The binder covers a mixed surface of helix and loop on its target, a helix-turn-helix domain-containing protein. The patch takes in the start of the chain, two helical stretches bearing a tyrosine and a methionine, and a proline-rich segment near the far end. The binder is a nanobody, with three binding loops (CDR1, CDR2 and CDR3) on a supporting framework.

Target sequence: MPALVTAQDAAHYTGRPVGTIWRWASEGRITRYGTGRNVRYDVMEMTPRTFDEWTGEVVPGEPPPLPERAPRAA

Starting nanobody: QLQLVESGGGLVQPGGSLRLSCEASGFIVSNYIMAWYRQAPGKQRELVAFILNFGLTVYADSVKGRFTISRDNAKNTVYLQMNSLRPEDTAIYYCAKVITGFNRGAYHYWGKGTPVTVSS

The predicted pose of the binder on its target:
């Protein structure tokens, strides 16, 4: 079952700007569900931000990998 | 050492309530998706509820309005309040730490489970 959230919620989850969520979707790194203002994203595909209590540092989640591509000529 | 210990399961009549607890050690629950799953005999394990690192909750349709996931960050504990219980809620309930973004999917670290029986 996907954990479908808005782009803003995904940004909060990962510690990334919302524009980064949109870029990940356009690059095929994450799945876009729905259209228009109903669009949602599955946080199961994304790495959350972490907090290092020792250093006080917030570490954003790593970008999801680019999708596999079929072999092709340049 | 990472550990999840569920408690609070038991036998209850239809319409009754139970509160399950999941005490975590070795990590901070508010940094991860925490979830409750359940598995009835002869069925696959199914998701019941998520709570995201910033507190957003998501529920399976079958439990919406009856179950509430929550957490107490000071106790590093996740709860499942189960109200209006039905016989079809009978299952072993598992707490899980969910590691998302693993090869475009998720990895689960499971607790031992706590059994819930709803029987008249």

Every structure and outcome here comes from computation, and none from experiment. Residues are numbered sequentially along each chain, not by an antibody scheme, and substitutions are always in the binder.

## Variant 1: position 101

The substitution is G to I at position 101 in CDR3, where the glycine forms backbone-to-backbone hydrogen bonds with target M44 and M46. It is predicted to be harmful. No reliable binding pose emerges, probably because backbones this close leave little room for a side chain.

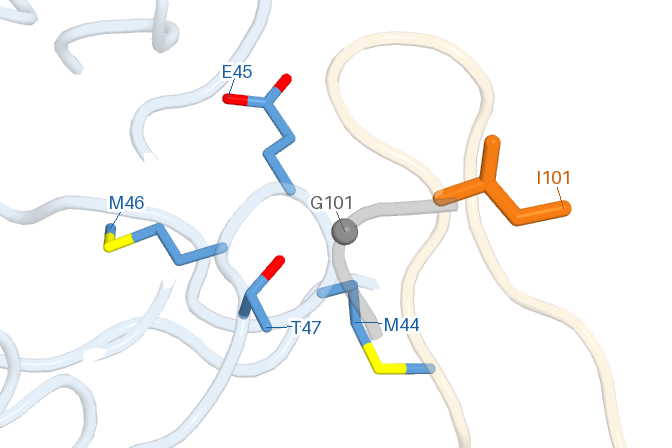
G (gray) to I (orange) at position 101, overlaid on the earlier pose, with target M44, E45, M46 and T47 in blue. Dashes in these pictures mark polar contacts in a single prediction; the text counts only contacts that most of the models share.

## Variant 2: position 107

Y to S at position 107 replaces a CDR3 tyrosine that has no lasting contact with the target. The change is predicted to be harmless, but brings no gain and is not kept. Serine makes no stable contact either, suggesting that this position lies outside the interface.

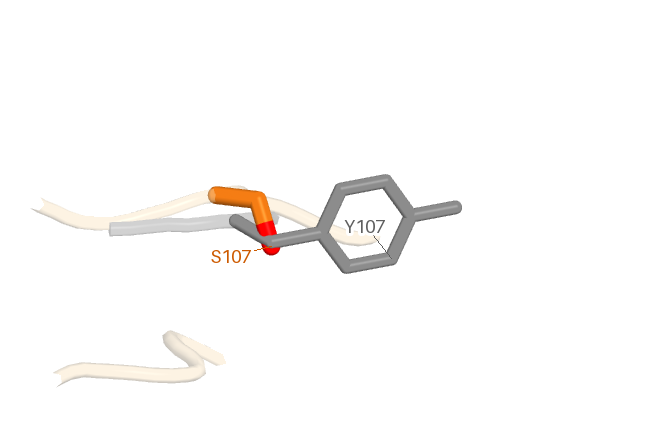
Y to S at position 107, with no target residue near enough to show.

## Variant 3: positions 31 and 104

N to F at position 31 in CDR1 comes with R to V at position 104 in CDR3. The asparagine grazes target P48, R49 and F51, while the arginine hydrogen-bonds to the backbone of target G28 and rests against P65. Computed binding goes down, and the pose becomes uncertain. Valine lacks arginine's reach and hydrogen-bonding groups, though either substitution could be responsible.

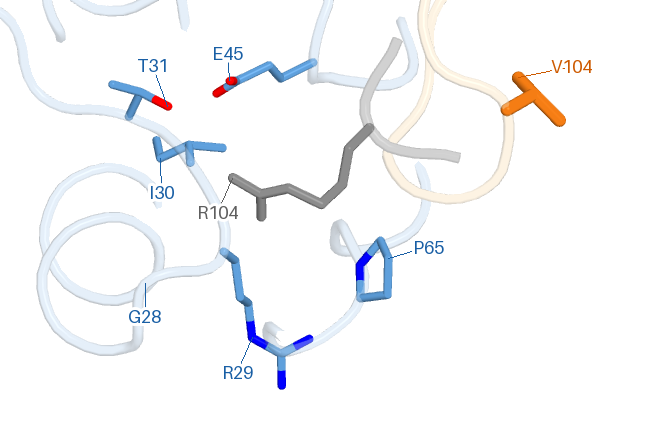
R to V at position 104, overlaid on the earlier pose near target G28, R29 and P65.

## Variant 4: positions 28 and 53

This variant pairs I to T at position 28 in CDR1 with N to S at position 53 in CDR2. The isoleucine brushes target E53, and the asparagine lies against target Y13, hydrogen-bonding to its backbone. Computed binding holds steady, and neither change is kept. Threonine still brushes E53, while serine only skims target R49, so the asparagine's hydrogen bond appears dispensable.

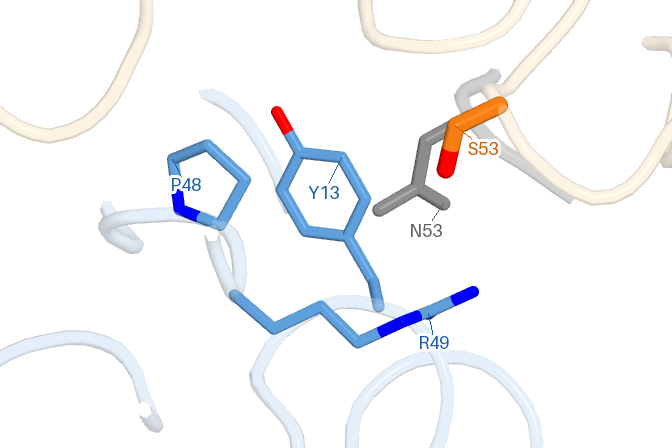
N to S at position 53, with target Y13, P48 and R49.

## Variant 5: positions 53 and 101

N to R at position 53 and G to A at position 101 alter the residues that bond to the target backbone at Y13 and at M44 and M46, respectively. The modelled interface deteriorates, leaving no dependable pose. Even a methyl group may be too much at 101, although arginine could also be unwelcome near positively charged target R49.

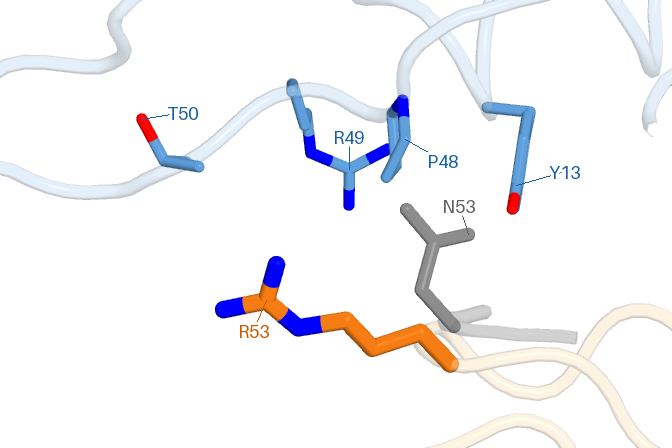
N to R at position 53, with target Y13, P48, R49 and T50.

## Variant 6: positions 101 and 106

G to M at position 101 joins A to V at position 106. Both original CDR3 residues meet target M44, glycine through its backbone and alanine by packing. The pair is predicted to diminish binding. The nanobody cannot be placed with confidence, perhaps because the added bulk crowds the loop away from M44.

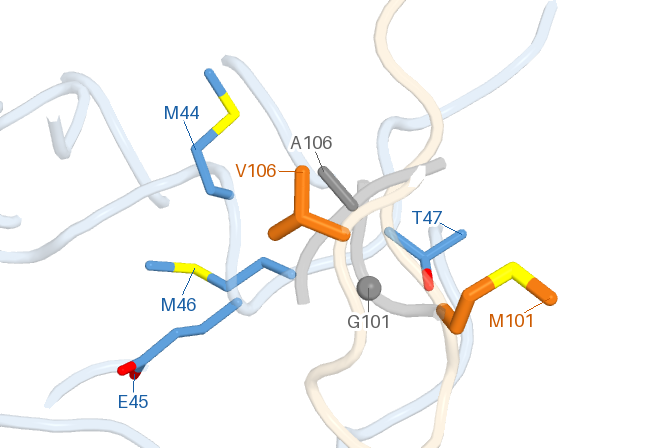
G to M at position 101 and A to V at position 106, with target M44 through T47.

## Variant 7: positions 28, 33 and 98

The substitutions are I to T at position 28, I to N at position 33 in CDR1, and V to S at position 98 in CDR3. The original residues touch target E53 (lightly), Y13 and M44, respectively. Computed binding is about the same, so the starting nanobody remains the best design so far.

The pose shifts, however. Binder N33 hydrogen-bonds to target Y13 and packs against it and P48, and binder N31 settles onto target F51. Meanwhile, binder S98 lets go of M44, and binder T100 loses its contacts with target Y13, V43 and M46. The gains and losses may simply cancel.

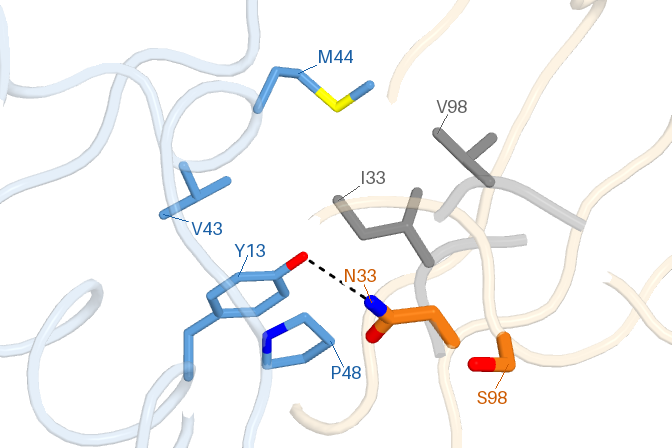
I to N at position 33 and V to S at position 98, with target Y13, V43, M44 and P48.

## Variant 8: positions 33, 58 and 105

I to V at position 33 comes with V to S at position 58 in CDR2 and G to K at position 105 in CDR3. The isoleucine leans on target Y13, while the other two only graze target M1 and M44, respectively. The modelled interface improves, and all three substitutions carry forward.

V33 keeps the Y13 contact, S58 has no steady partner, and K105 still just grazes M44. Elsewhere, the backbone of binder G101 gains a hydrogen bond to target T47, and binder R104 reaches target P64. CDR3 may be better seated, but no single substitution can take the credit.

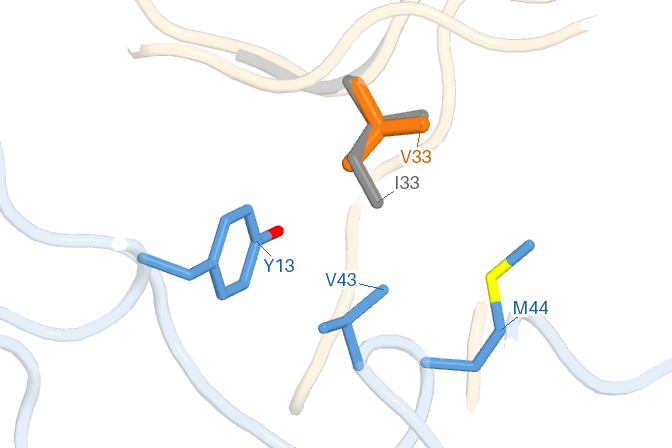
I to V at position 33, with target Y13, V43 and M44.

## Variant 9: positions 50 and 52

F to N at position 50 and L to V at position 52 change CDR2 residues that sit against target A3 and Y13, respectively. Computed binding drops sharply, and no trustworthy pose remains. Shrinking both side chains and making one polar probably strips away hydrophobic packing.

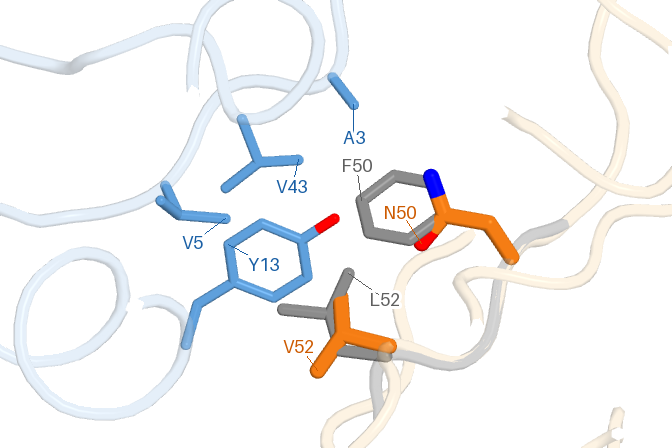
F to N at position 50 and L to V at position 52, overlaid on the earlier pose with target A3, V5, Y13 and V43.

## Variant 10: positions 53 and 56

Here N to Y at position 53 accompanies L to S at position 56, both in CDR2. The asparagine now bonds to the backbones of target Y13 and R49, and the leucine rests on target D9. The combination is predicted to be harmful.

Tyrosine packs against target H12, Y13 and R49, but serine hardly reaches D9. The pose shifts, giving binder Y32 a hydrogen bond to target E53 while separating binder F54 and T100 from Y13, and binder V98 from target M44. These losses seem to outweigh the gains.

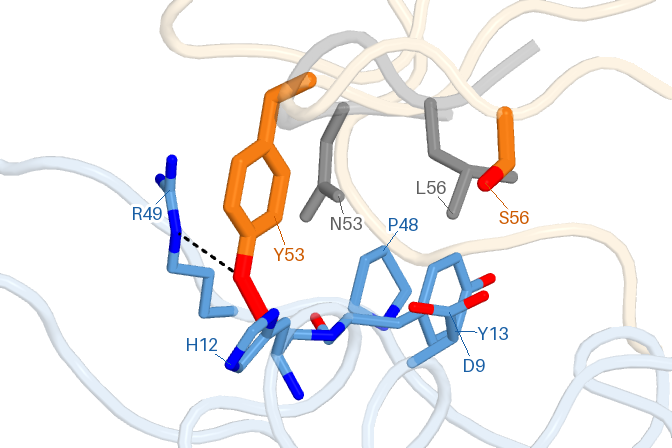
N to Y at position 53 and L to S at position 56, with target D9, H12, Y13 and R49.

## Variant 11: positions 33, 52 and 101

This variant combines V to L at position 33, L to F at position 52 and G to L at position 101. The first two positions contact target Y13, and the glycine hydrogen-bonds to target M44 and T47. The modelled interface deteriorates badly, with no convincing pose. Replacing the glycine is a likely cause, given variant 1, though the other changes may contribute.

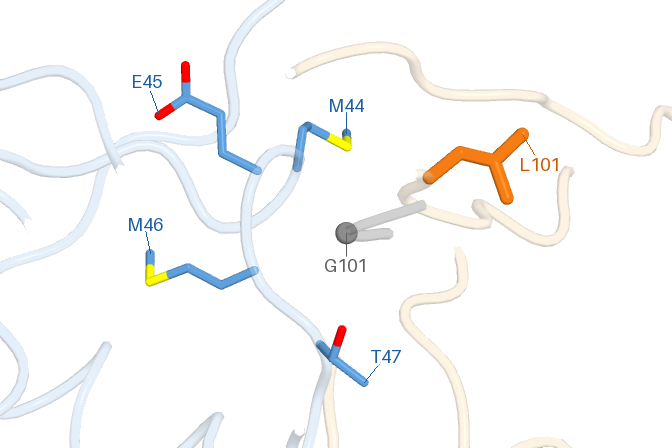
G to L at position 101, overlaid on the earlier pose beside target M44 through T47.

## Variant 12: position 56

L to V at position 56 shortens the side chain lying against target D9. Computed binding goes down. Valine makes no steady contact, and binder R104 also loses its packing with target P64 and P67. Leucine's extra length seems necessary to reach D9.

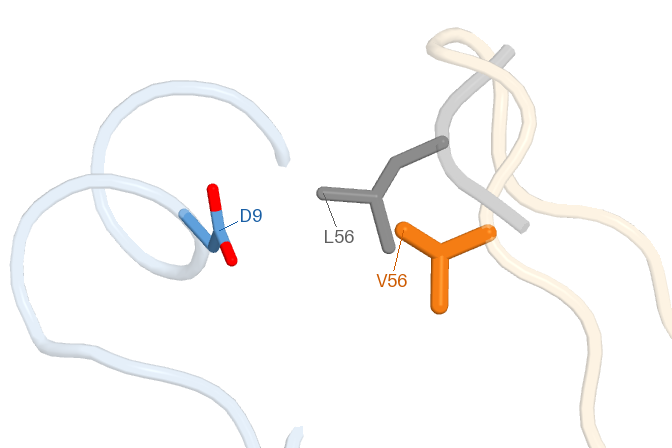
L to V at position 56, with target D9.

## Variant 13: positions 53, 54 and 101

N to E at position 53, F to Q at position 54 and G to R at position 101 arrive together. The asparagine bonds to target Y13 and R49, the CDR2 phenylalanine covers target D9, H12 and Y13, and the glycine bonds to target M44 and T47. The set is predicted to be very harmful, and the pose is unresolved. Losing an aromatic contact while crowding position 101 could plausibly unseat both loops.

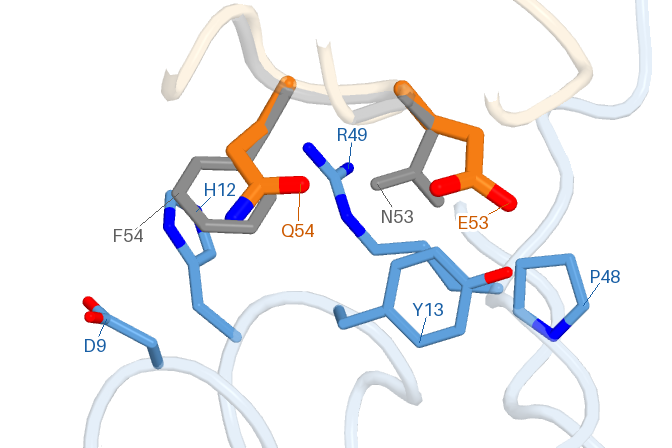
N to E at position 53 and F to Q at position 54, with target D9, H12, Y13 and R49.

## Variant 14: position 33

V to L at position 33, on its own, lengthens a side chain that touches target Y13. It is predicted to boost binding greatly, giving a new best design so far.

Leucine makes only light contact with target A3, Y13 and V43. Binder R104 gains a hydrogen bond to the backbone of target R29 and loses touch with P67. Leucine may fit the available space better, but the contacts do not explain so large a gain. The result also suggests that variant 11 suffers from its other substitutions.

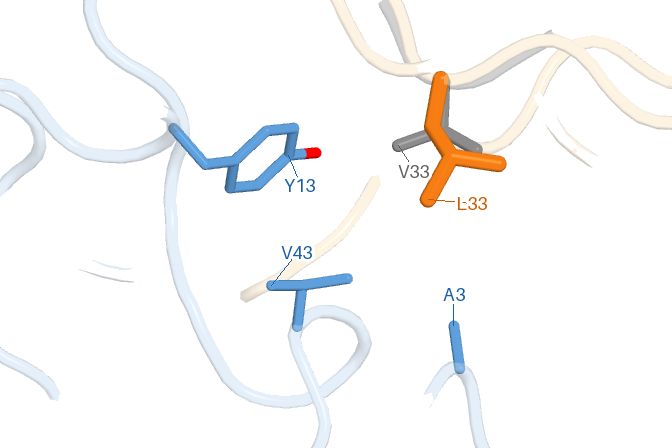
V to L at position 33, with target A3, Y13 and V43.

## Variant 15: position 50

F to I at position 50 replaces a ring that now spans target A3 and V5. The modelled interface deteriorates. Isoleucine keeps A3 but misses V5, even as binder L33 packs more closely on target Y13. Hydrophobic character alone appears insufficient without the ring's reach.

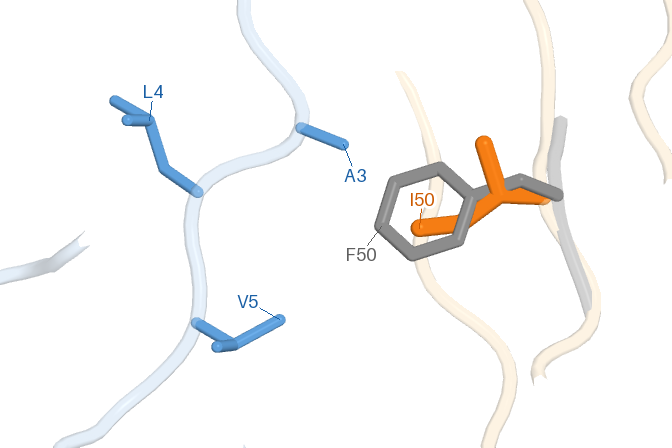
F to I at position 50, with target A3, L4 and V5.

## Variant 16: position 53

N to S at position 53 removes the asparagine that touches target Y13 and bonds to its backbone. Computed binding is essentially unchanged, and the substitution is not kept. Serine finds no lasting partner, and binder F54 loses contact with target D9. As in variant 4, the asparagine seems to contribute little.

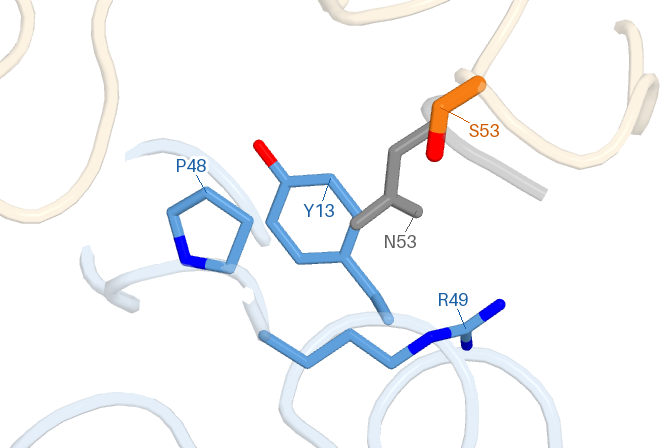
N to S at position 53, beside target Y13, P48 and R49.

## Variant 17: positions 50 and 53

F to W at position 50 is paired with N to D at position 53. The phenylalanine lies on target A3 and V5, and the asparagine engages target Y13. Computed binding goes up, and both substitutions carry forward.

Tryptophan covers the same two residues, while aspartate trades Y13 for a salt bridge with target R49. Binder F54 again loses target D9. The charge pairing is the likelier source of the gain, though this variant alone cannot separate the two changes.

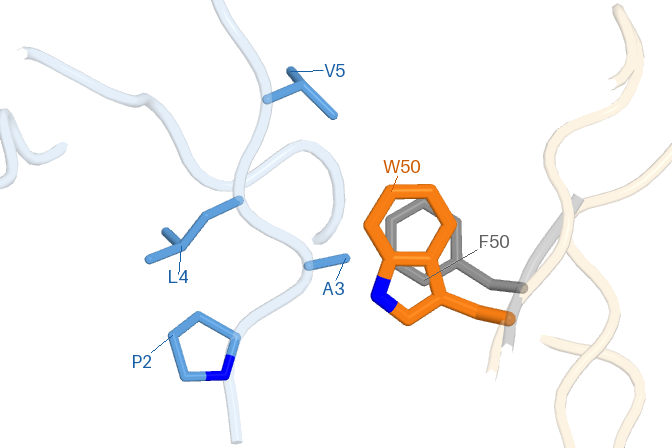
F to W at position 50, with target P2, A3, L4 and V5.

## Variant 18: position 50

W to F at position 50 puts the smaller ring back where tryptophan meets target A3 and V5. It is predicted to be helpful and is kept. Phenylalanine holds both contacts, and binder framework residue L47 now reaches A3, perhaps because there is more room. Only D53 distinguishes this design from variant 14, so the aspartate accounts for the net predicted gain.

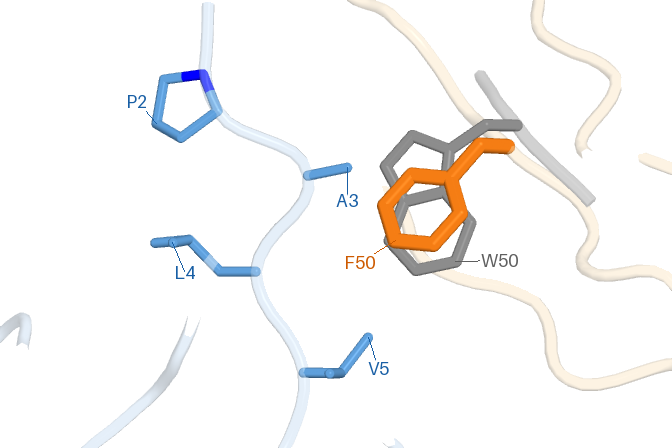
W to F at position 50, with target P2, A3, L4 and V5.

## The resulting design

The best design overall is variant 18: QLQLVESGGGLVQPGGSLRLSCEASGFIVSNYLMAWYRQAPGKQRELVAFILDFGLTSYADSVKGRFTISRDNAKNTVYLQMNSLRPEDTAIYYCAKVITGFNRKAYHYWGKGTPVTVSS

It differs from the start by I to L at position 33, N to D at position 53, V to S at position 58 and G to K at position 105. Its computed binding is far better, and its interface is predicted with confidence.

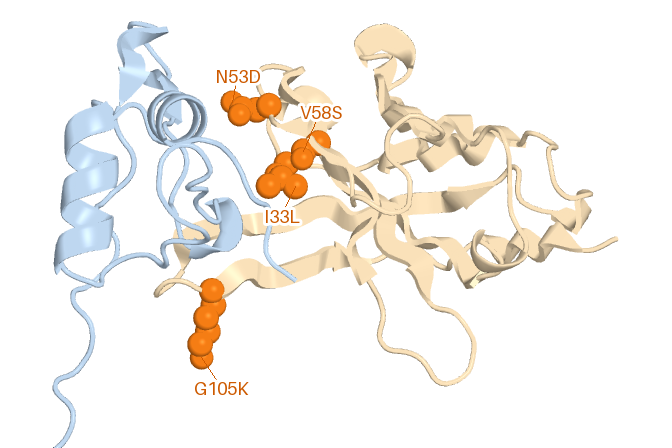
The whole final complex, with the target in pale blue, the binder in pale orange and side chains that differ from the start as orange spheres.

## What this target wants

The predictions favor a CDR3 that lies tight against the target from V43 to T47. Binder G101 supplies backbone hydrogen bonds, T100 bonds to target Y13 and the M46 backbone, and the small hydrophobic residues V98 and A106 meet target M44. Binder R104 extends the interface to target G28, R29, P64 and P65, a job suited to a long side chain that donates hydrogen bonds.

Near the start of the target chain, they favor well-sized hydrophobic residues in the binder: leucine at 33, phenylalanine at 50 over target A3 and V5, and leucine at 56 against target D9. Binder L52 and F54 both meet target Y13, though neither is tested alone. At binder position 53, serine is tolerated, but aspartate is preferred, apparently for its pairing with target R49.

Above all, the predictions argue against replacing binder G101, since every variant that does so loses a reliable pose. They also discourage shortening L56 or exchanging F50 for either a non-aromatic side chain or the larger tryptophan.